# Changes to a minibinder against bacterial glutaredoxin

The target was a bacterial glutaredoxin: MPAAVSIYTTPWCPYCHRAKALLSRKGVSFDEINVEGRYDLRRWLSSTSGQDTVPQVFINNQPVGGYSDISNLDRSGKLDAKLSEPPPADLPALPR

The starting minibinder: MSREERLRKVELKLALLEKWPDGPGAKAFKRIARKVRRRERLSDDELAFMLERIEIVEEIEAQ

Structure prediction before any mutation:
């Protein structure tokens, strides 16, 4: 059972496109949340992820960072492991 | 590519890059873009930064 994956993006973000390409190359279905113009959602994202930028990736509702972070996880082999972790039962929906 | 050729590419693509302002380094991008418009000298790191953004945007547009 594959992990639940979410990515927070804006439309005009080059590294958001790279992050989605990486996840797609892994064969992962992911939920994309557009945060353009959403100050409430961006504030939550910054507080939760610890980073002020997009993209921000969540695996089983845990923040794993942006493109550079998931790229680093991929190079070390850790991304595949995280993507293979089954989601906990009753995983709550992330904000939209 | 020579340094001069790289700088010319940044100058040529600047308007395209400004359509893609979001993501990591957005503040640095704004600062460096202003330097390009004012014809101020870029450091090697600033030039490399802009070339990387060009590569990504060109990949997106090639789709």
């Amino acid at each position: 059972m594959p992990a639940a994956v979410s990515i927070y993006t804006t439309p005009w973000c080059p590294y958001c496109h790279r992050a989605k390409a990486l996840l797609s190359r892994k064969g992962v279905s992911f939920d994309e949340i557009n945060v353009e113009g959403r100050y409430d959602l961006r504030r939550w994202l910054s507080s939760t992820s610890g980073q002020d930028t997009v993209p921000q990736v969540f695996i089983n509702n845990q923040p794993v960072g942006g493109y550079s972070d998931i790229s680093n996880l991929d190079r070390s082999g850790k991304l595949d492991a995280k993507l293979s972790e089954p989601p906990p039962a009753d995983l709550p929906a992330l904000p939209r | 590519m020579s340094r001069e050729e790289r700088l010319r590419k940044v100058e040529l693509k600047l308007a395209l890059l400004e359509k893609w302002p979001d993501g990591p380094g957005a503040k640095a991008f704004k600062r460096i873009a202003r330097k390009v418009r004012r014809r101020e000298r870029l450091s090697d790191d600033e030039l490399a930064f802009m070339l990387e953004r060009i590569e990504i945007v060109e990949e997106i547009e090639a789709q």

All structures and effects described here were predicted, not measured, and real binding may differ.

## Step 1: p.Trp20Tyr

Trp20, in a binder loop, rested against target Trp12, Pro14 and His17. With tyrosine in its place, the design scored below the start, which remained the current lead. Tyr20 kept target Trp12 and Pro14 but lost His17, while binder Arg53 settled against Pro14. The smaller ring probably covered this patch less fully.

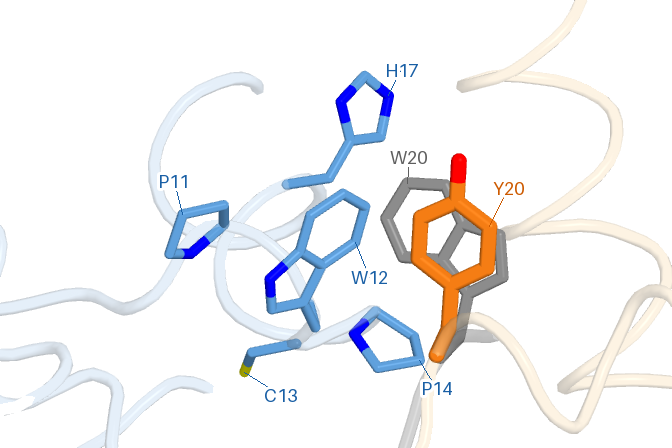
Binder p.Trp20Tyr, with the old side chain in gray, the new one in orange, and target residues including Trp12, Pro14 and His17 in blue. Dashes in these pictures mark polar contacts in a single prediction; the text goes by what most predictions agree on, which may be fewer bonds.

## Step 2: p.Glu4Ala + p.Ala15Pro + p.Trp20Tyr

The same tyrosine was combined with changes to binder Glu4 and Ala15, helix 1 residues without lasting target contacts. The result was a predicted loss. Tyr20 again missed target His17 and binder Arg53 again met target Pro14, but binder Glu52 also lost its salt bridge to target Arg18. Proline may additionally have strained helix 1.

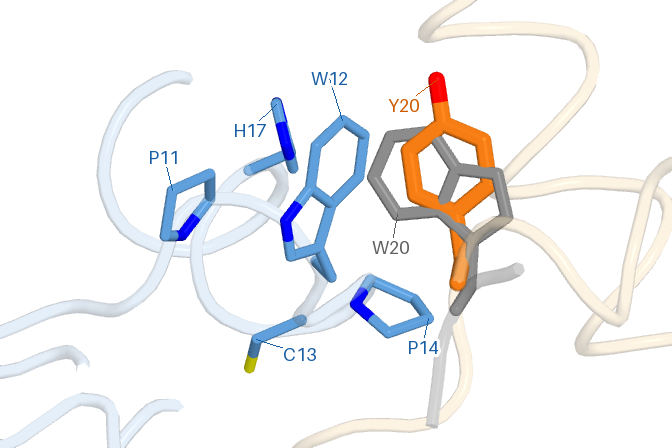
Binder p.Trp20Tyr beside target Trp12, Pro14 and His17.

## Step 3: p.Asp22Phe + p.Gly23Asn + p.Pro24Arg + p.Glu59Lys

In the binder loop, Asp22 hydrogen-bonded to target Thr10 and the Trp12 backbone, Gly23 grazed target Cys13, Thr53 and Val54, and Pro24 lay against target Tyr15. Binder Glu59, in helix 3, paired with target Arg18. The variant scored far below the current lead and could not be placed reliably on the target. Crowding in the loop and a positive charge facing Arg18 were both plausible causes.

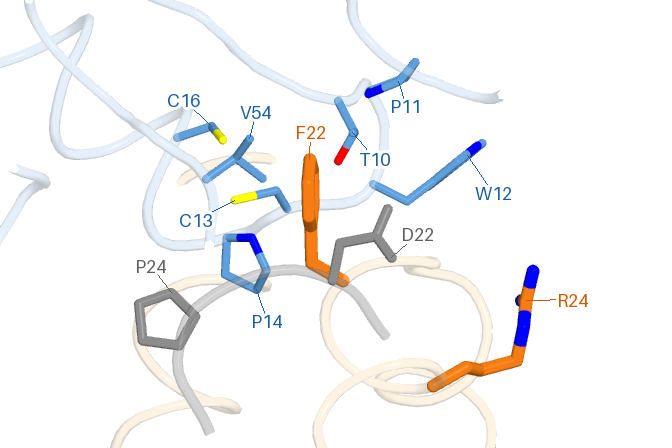
Binder p.Asp22Phe + p.Pro24Arg, overlaid on the earlier pose near target Thr10, Trp12 and Val54.

## Step 4: p.Arg53Trp

Arg53, in binder helix 3, only brushed target Pro14 and Tyr15. Tryptophan here brought a large predicted loss, leaving the binding mode uncertain. Such light original contacts did not explain the size of the effect.

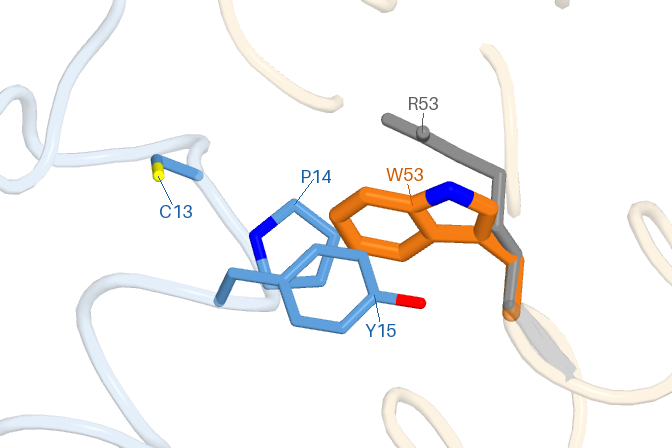
Binder p.Arg53Trp, superimposed on the earlier pose beside target Cys13, Pro14 and Tyr15.

## Step 5: p.Ile56Glu

Binder Ile56, also in helix 3, nestled against target Pro14, Tyr15 and Arg18. The glutamate variant scored far below the current lead, and no dependable complex emerged. Although the arginine offered a possible partner, burying a charge against the proline and tyrosine rings was probably too costly.

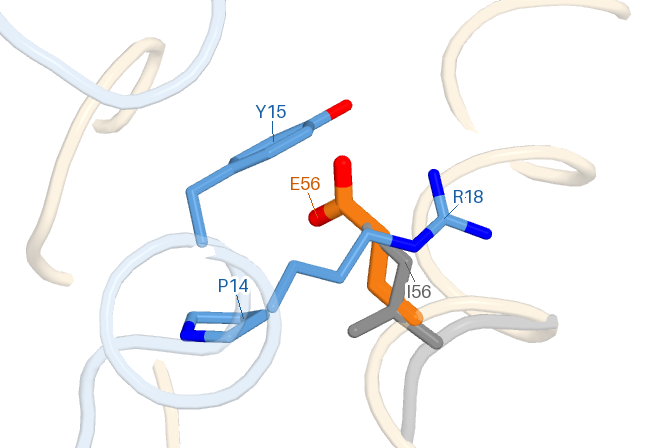
Binder p.Ile56Glu, overlaid on the earlier pose with target Pro14, Tyr15 and Arg18.

## Step 6: p.Lys19Glu

Lys19, at the end of binder helix 1, made glancing contact with target Trp12. Reversing its charge produced a large predicted loss, with no trustworthy placement of the binder. The contact alone did not account for this, though a less favorable charge balance near the loop might have.

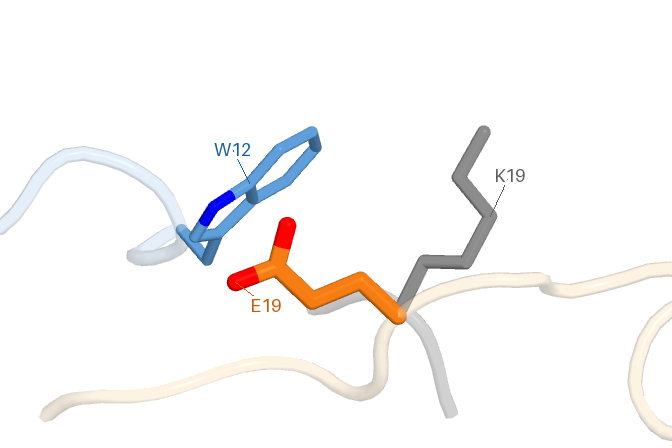
Binder p.Lys19Glu, laid over the earlier pose next to target Trp12.

## Step 7: p.Trp20Ala + p.Arg53Ile + p.Ile60Leu

The binder's loop residue Trp20 covered target Trp12, Pro14 and His17. From helix 3, its Arg53 skimmed target Pro14 and Tyr15, and its Ile60 touched His17. Together the replacements scored far below the current lead, and the docking became uncertain. Removing the aromatic ring was a likely contributor, although no change was isolated.

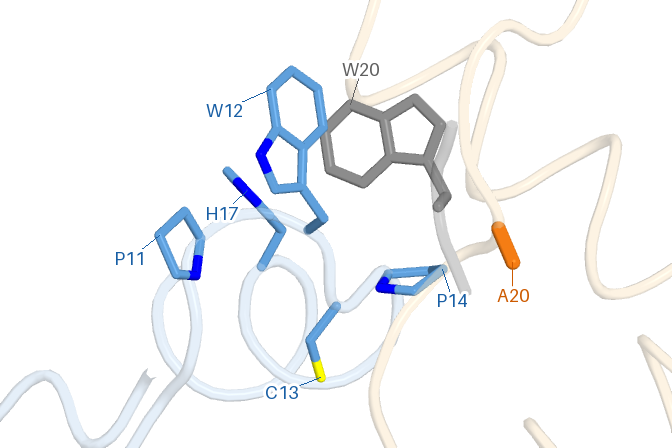
Binder p.Trp20Ala, overlaid on the earlier pose against target Trp12, Pro14 and His17.

## Step 8: p.Glu52Ile

Glu52, in binder helix 3, hydrogen-bonded to target Tyr15 and formed a salt bridge with target Arg18. A large predicted loss followed its change to isoleucine. The binder had no well-defined position, probably because a hydrocarbon side chain could supply neither polar interaction.

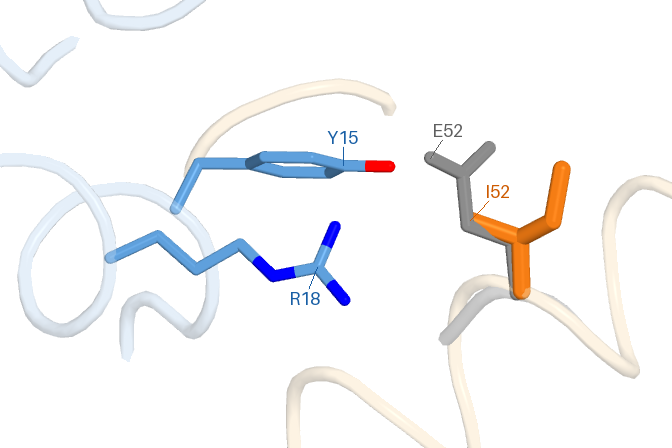
Binder p.Glu52Ile, superimposed on the earlier pose by target Tyr15 and Arg18.

## Step 9: p.Trp20Tyr + p.Pro21Ser + p.Ala28Glu

In the binder loop, Trp20 contacted target Trp12, Pro14 and His17, while Pro21 just reached Trp12. Binder Ala28, in helix 2, had no stable target contact. This combination scored above the starting design and became the current lead.

Binder Ser21 made a backbone-to-backbone hydrogen bond with target Trp12, and Tyr20 lay against target Trp12 and Pro14. Binder Asp22 gained packing against target Thr10 and a salt bridge to target Arg42, while binder Arg53 replaced Val57 against Pro14. Since Tyr20 alone had been a predicted loss, the accompanying changes evidently mattered. Removing the rigid proline may have let the loop seat better.

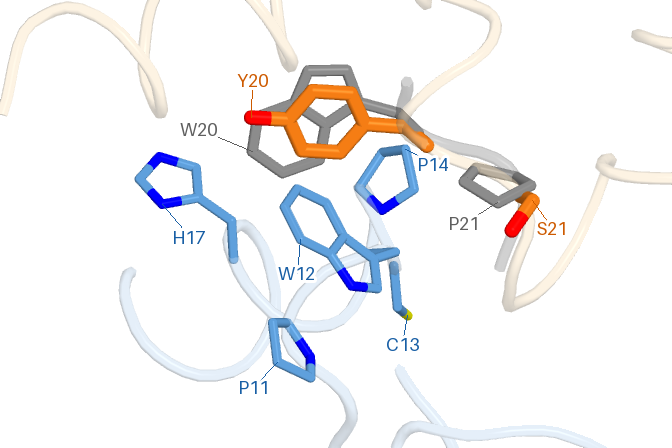
Binder p.Trp20Tyr + p.Pro21Ser alongside target Trp12, Pro14 and His17.

## Step 10: p.Asp22Ser + p.Glu52Ile + p.Glu59Pro + p.Ile60Val

Binder Asp22 now linked the loop to target Thr10, Trp12, Cys13 and Arg42. Along binder helix 3, Glu52 bonded to target Tyr15, Glu59 engaged target His17 and Arg18, and Ile60 leaned on His17. Changing them all gave a large predicted loss and no credible docking. The removal of acidic groups and a proline within the helix could each have contributed.

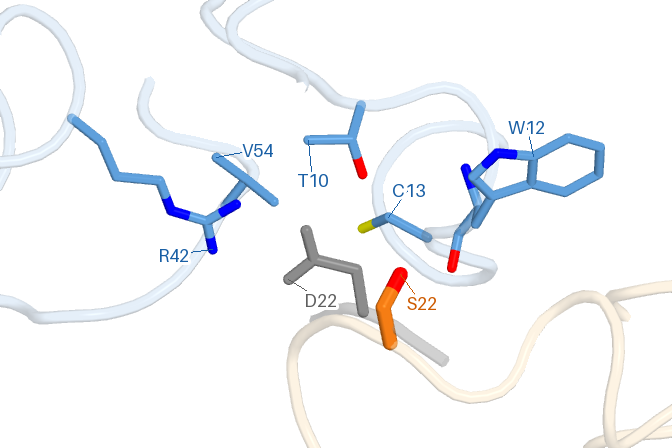
Binder p.Asp22Ser, overlaid on the earlier pose among target Thr10, Trp12 and Arg42.

## Step 11: p.Ser21Leu + p.Glu52Gln + p.Ile56Glu

The binder's Ser21 shared a backbone hydrogen bond with target Trp12, its Glu52 bonded to target Tyr15, and its Ile56 sat among target Pro14, Tyr15, His17 and Arg18. The variant scored far below the current lead, with its placement unresolved. As in step 5, a charge at binder position 56 was a likely cause.

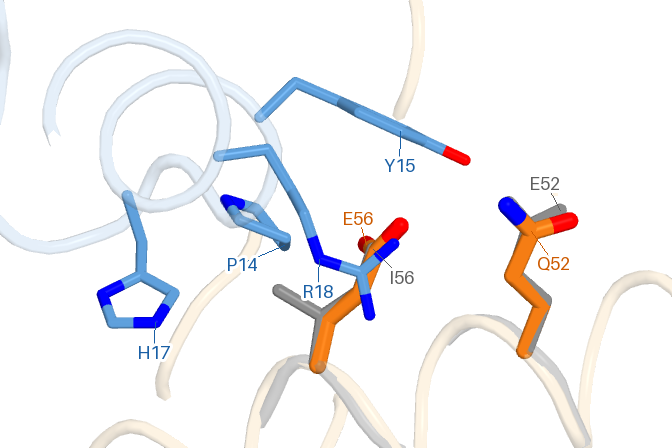
Binder p.Glu52Gln + p.Ile56Glu, laid over the earlier pose near target Pro14, Tyr15, His17 and Arg18.

## Step 12: p.Pro24Glu

Pro24, in the binder loop, rested on target Tyr15. Glutamate gave a predicted gain and was carried forward in the current lead.

Glu24 kept that contact, reached target Tyr67 and formed a backbone-to-backbone hydrogen bond with target Val54. It also hydrogen-bonded to the backbone of target Tyr67 and Ser68 and to the Ser68 side chain. These residues begin a helix, where exposed backbone NH groups suit a carboxylate. That fit apparently outweighed the loss of hydrogen bonds from binder Ser21 and Glu59 to target Trp12 and His17, respectively.

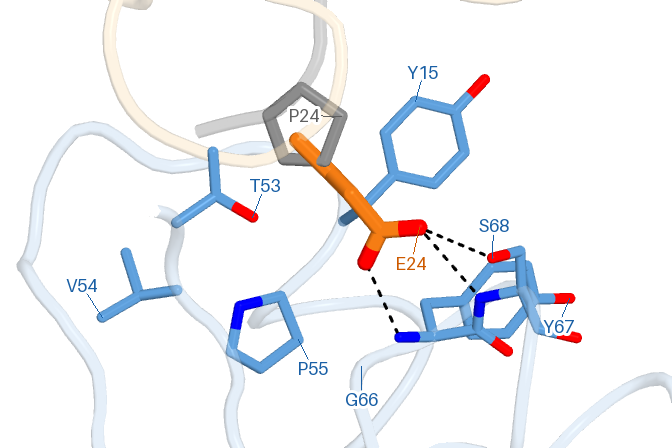
Binder p.Pro24Glu with target Tyr15, Val54, Tyr67 and Ser68.

## Step 13: p.Gly23Thr + p.Glu24Tyr + p.Arg53Lys

Binder Gly23 lightly touched target Cys13, Thr53 and Val54, neighboring Glu24 bonded to target Val54, Tyr67 and Ser68, and binder Arg53 lay against target Pro14. The predicted loss from replacing them was large, and no reliable arrangement was found. The loop had lost a carboxylate and gained bulk where space was probably tight.

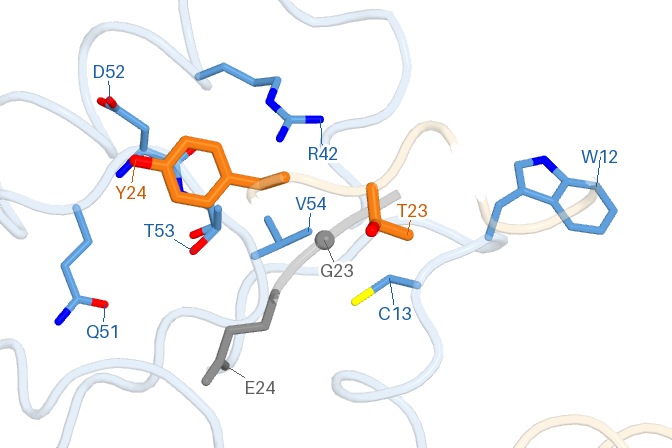
Binder p.Gly23Thr + p.Glu24Tyr, superimposed on the earlier pose near target Trp12, Arg42, Thr53 and Val54.

## Step 14: p.Glu24Trp

Binder Glu24, with its hydrogen bonds to target Tyr67 and Ser68, was next changed alone. Tryptophan scored far below the current lead. It retained contact with target Tyr15 and the backbone bond to target Val54, but lost Tyr67 and Ser68. Binder Glu55 also lost a salt bridge to target Arg18. This suggested that aromatic bulk could not substitute for a carboxylate at the start of the target helix.

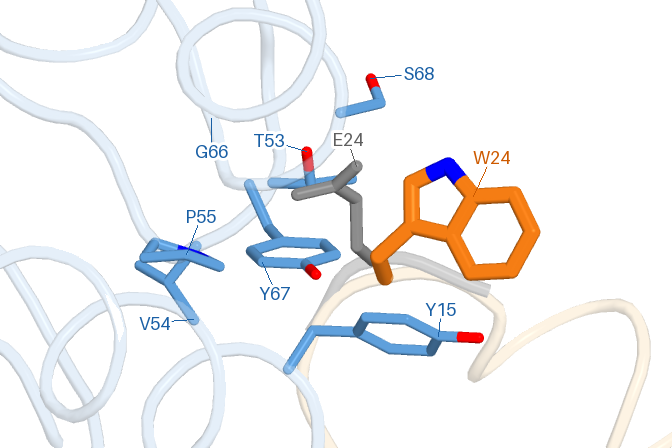
Binder p.Glu24Trp beside target Tyr15, Val54, Tyr67 and Ser68.

## Step 15: p.Asp22Ala + p.Glu24Met + p.Ile56Val + p.Gln63Met

The binder's loop acids held separate sites, Asp22 at target Thr10, Trp12 and Arg42, and Glu24 around target Tyr67 and Ser68. Binder Ile56 met target Pro14, Tyr15 and Arg18, and the terminal Gln63 hydrogen-bonded to target His17. The step ended in a large predicted loss without a convincing complex. Losing both carboxylates was the likeliest reason, though the other changes may have added to it.

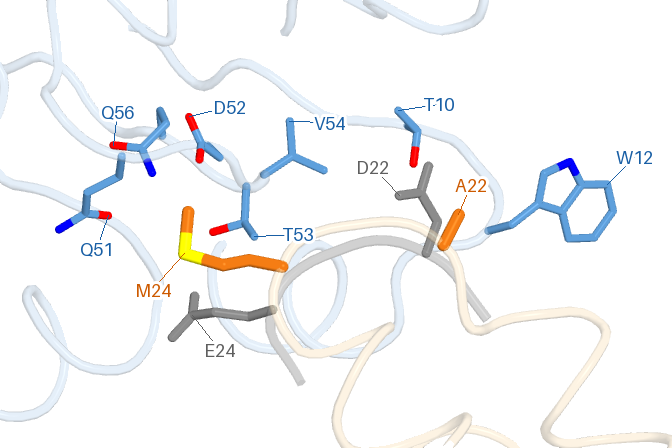
Binder p.Asp22Ala + p.Glu24Met, overlaid on the earlier pose by target Thr10, Trp12, Thr53 and Val54.

## Step 16: p.Leu7Gln + p.Leu12Arg + p.Lys19Arg + p.Arg53Trp

In binder helix 1, Leu7 and Leu12 had no persistent target contacts, while Lys19 now rested on target Trp12. Binder Arg53 contacted target Pro14. The variant scored above the current lead and replaced it, with all four changes kept.

Binder Trp53 lay against both target Pro14 and Tyr15, whereas Arg19 only grazed target Trp12. Binder Ser21 and Glu59 regained their hydrogen bonds to target Trp12 and His17. A broad indole plausibly suited the proline and tyrosine rings, yet the same change had been a large predicted loss in step 4. Any benefit therefore seemed to depend on the changes kept earlier or on those made alongside it.

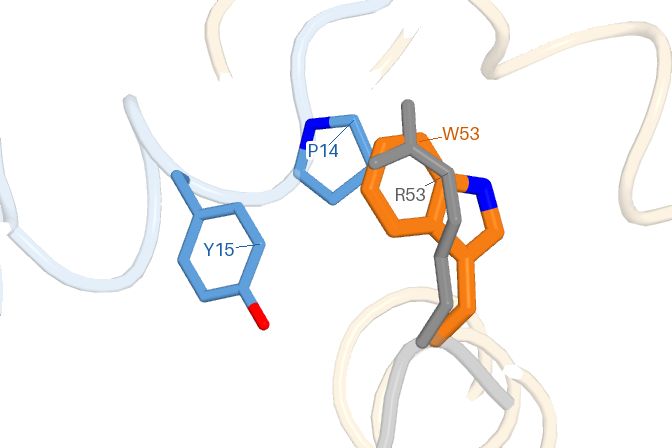
Binder p.Arg53Trp against target Pro14 and Tyr15.

## Step 17: p.Gly23Ile

Gly23, between the binder's loop acids, sat just within reach of target Cys13, Thr53 and Val54. Isoleucine caused a large predicted loss. It contacted target Trp12 and Cys13 in a shifted pose that brought binder Lys13, Leu14 and Leu17 onto Trp12. Binder Tyr20 lost its packing and Ser21 its backbone bond. Glycine's small size or backbone freedom had probably allowed the loop to fit.

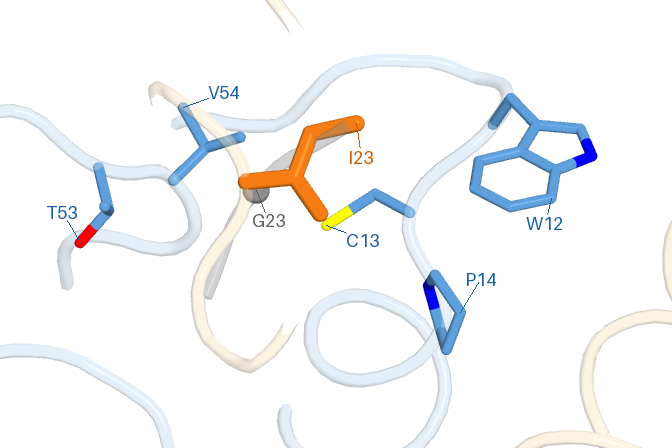
Binder p.Gly23Ile among target Trp12, Cys13, Thr53 and Val54.

## Step 18: p.Glu24Asp + p.Glu52Gly + p.Glu55Lys + p.Val57Met

Binder Glu24 reached target Tyr67 and Ser68. In binder helix 3, Glu52 engaged target Tyr15, Glu55 paired with target Arg18, and Val57 brushed target Pro14. The new design scored far below the current lead.

Binder Asp24 touched Tyr15 and kept the backbone bond to target Val54, but seemed too short for Tyr67 and Ser68. Binder Gly52 and Met57 made no lasting contact, Lys55 hardly met Arg18, and Asp22 lost its salt bridge to target Arg42. The cost could not be assigned to one change.

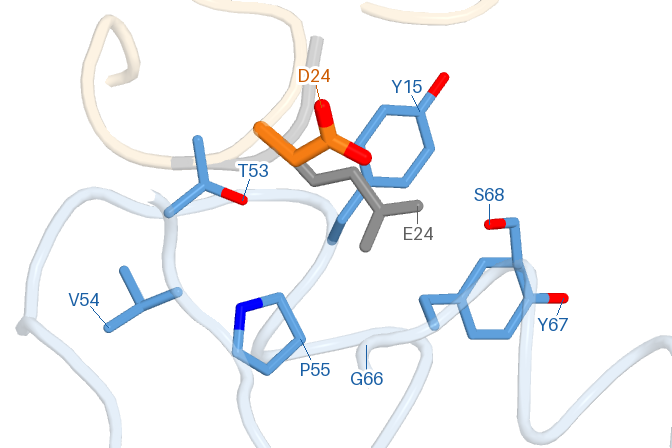
Binder p.Glu24Asp with target Tyr15, Val54, Tyr67 and Ser68.

## Step 19: p.Arg19Ala + p.Tyr20Phe + p.Asp22Trp + p.Gly23Trp

The binder's Arg19 skimmed target Trp12, and its Tyr20 covered target Trp12 and Pro14. Its Asp22 held target Thr10, Trp12 and Arg42, and its Gly23 lay near target Cys13, Thr53 and Val54. These changes amounted to a large predicted loss.

The binder moved, leaving its Phe20 without a stable contact. Its Trp22 met target Val35, Arg42 and the Val54 backbone, while its Trp23 bonded to target Thr10 and lay across Trp12, Cys13 and Pro14. The bulky rings probably could not fit the former loop position, and their new contacts did not compensate.

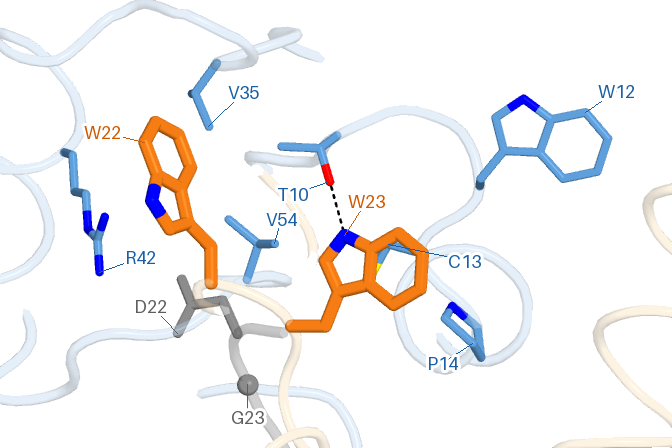
Binder p.Asp22Trp + p.Gly23Trp near target Thr10, Trp12, Val35 and Arg42, with the old binder laid onto the new pose.

## The final design and what the predictions favor

The best design came from step 16 and scored far above the start. It carried p.Leu7Gln + p.Leu12Arg + p.Lys19Arg + p.Trp20Tyr + p.Pro21Ser + p.Pro24Glu + p.Ala28Glu + p.Arg53Trp, and its interface was predicted with confidence.

Final sequence: MSREERQRKVERKLALLERYSDGEGAKEFKRIARKVRRRERLSDDELAFMLEWIEIVEEIEAQ

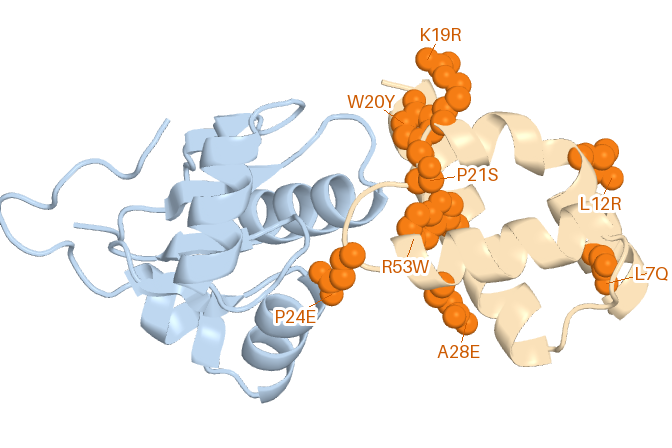
The final complex, with the target in pale blue, the binder in pale orange, and side chains that differ from the start as orange spheres.

In the binder loop, the predictions favored two acids separated by glycine. Asp22 engaged target Thr10, Trp12 and Arg42, while Glu24 had the length to reach the helix beginning at target Tyr67 and Ser68. Ahead of them, an aromatic residue at binder position 20 covered target Trp12 and Pro14, and binder Ser21 added a backbone hydrogen bond.

On binder helix 3, they favored nonpolar side chains bordered by acids. Ile56, Ile60 and, in the final background, Trp53 covered the patch formed by target Pro14, Tyr15 and His17. Binder Glu52 hydrogen-bonded to Tyr15, and binder Glu55 and Glu59 paired with target Arg18.

Single changes to the binder argued against bulk at position 23, a large aromatic at 24, a nonpolar residue at 52, and negative charge at 19 or 56. Combined changes suggested, less directly, that the acids at 22, 55 and 59 should stay and that proline should be kept out of the helices.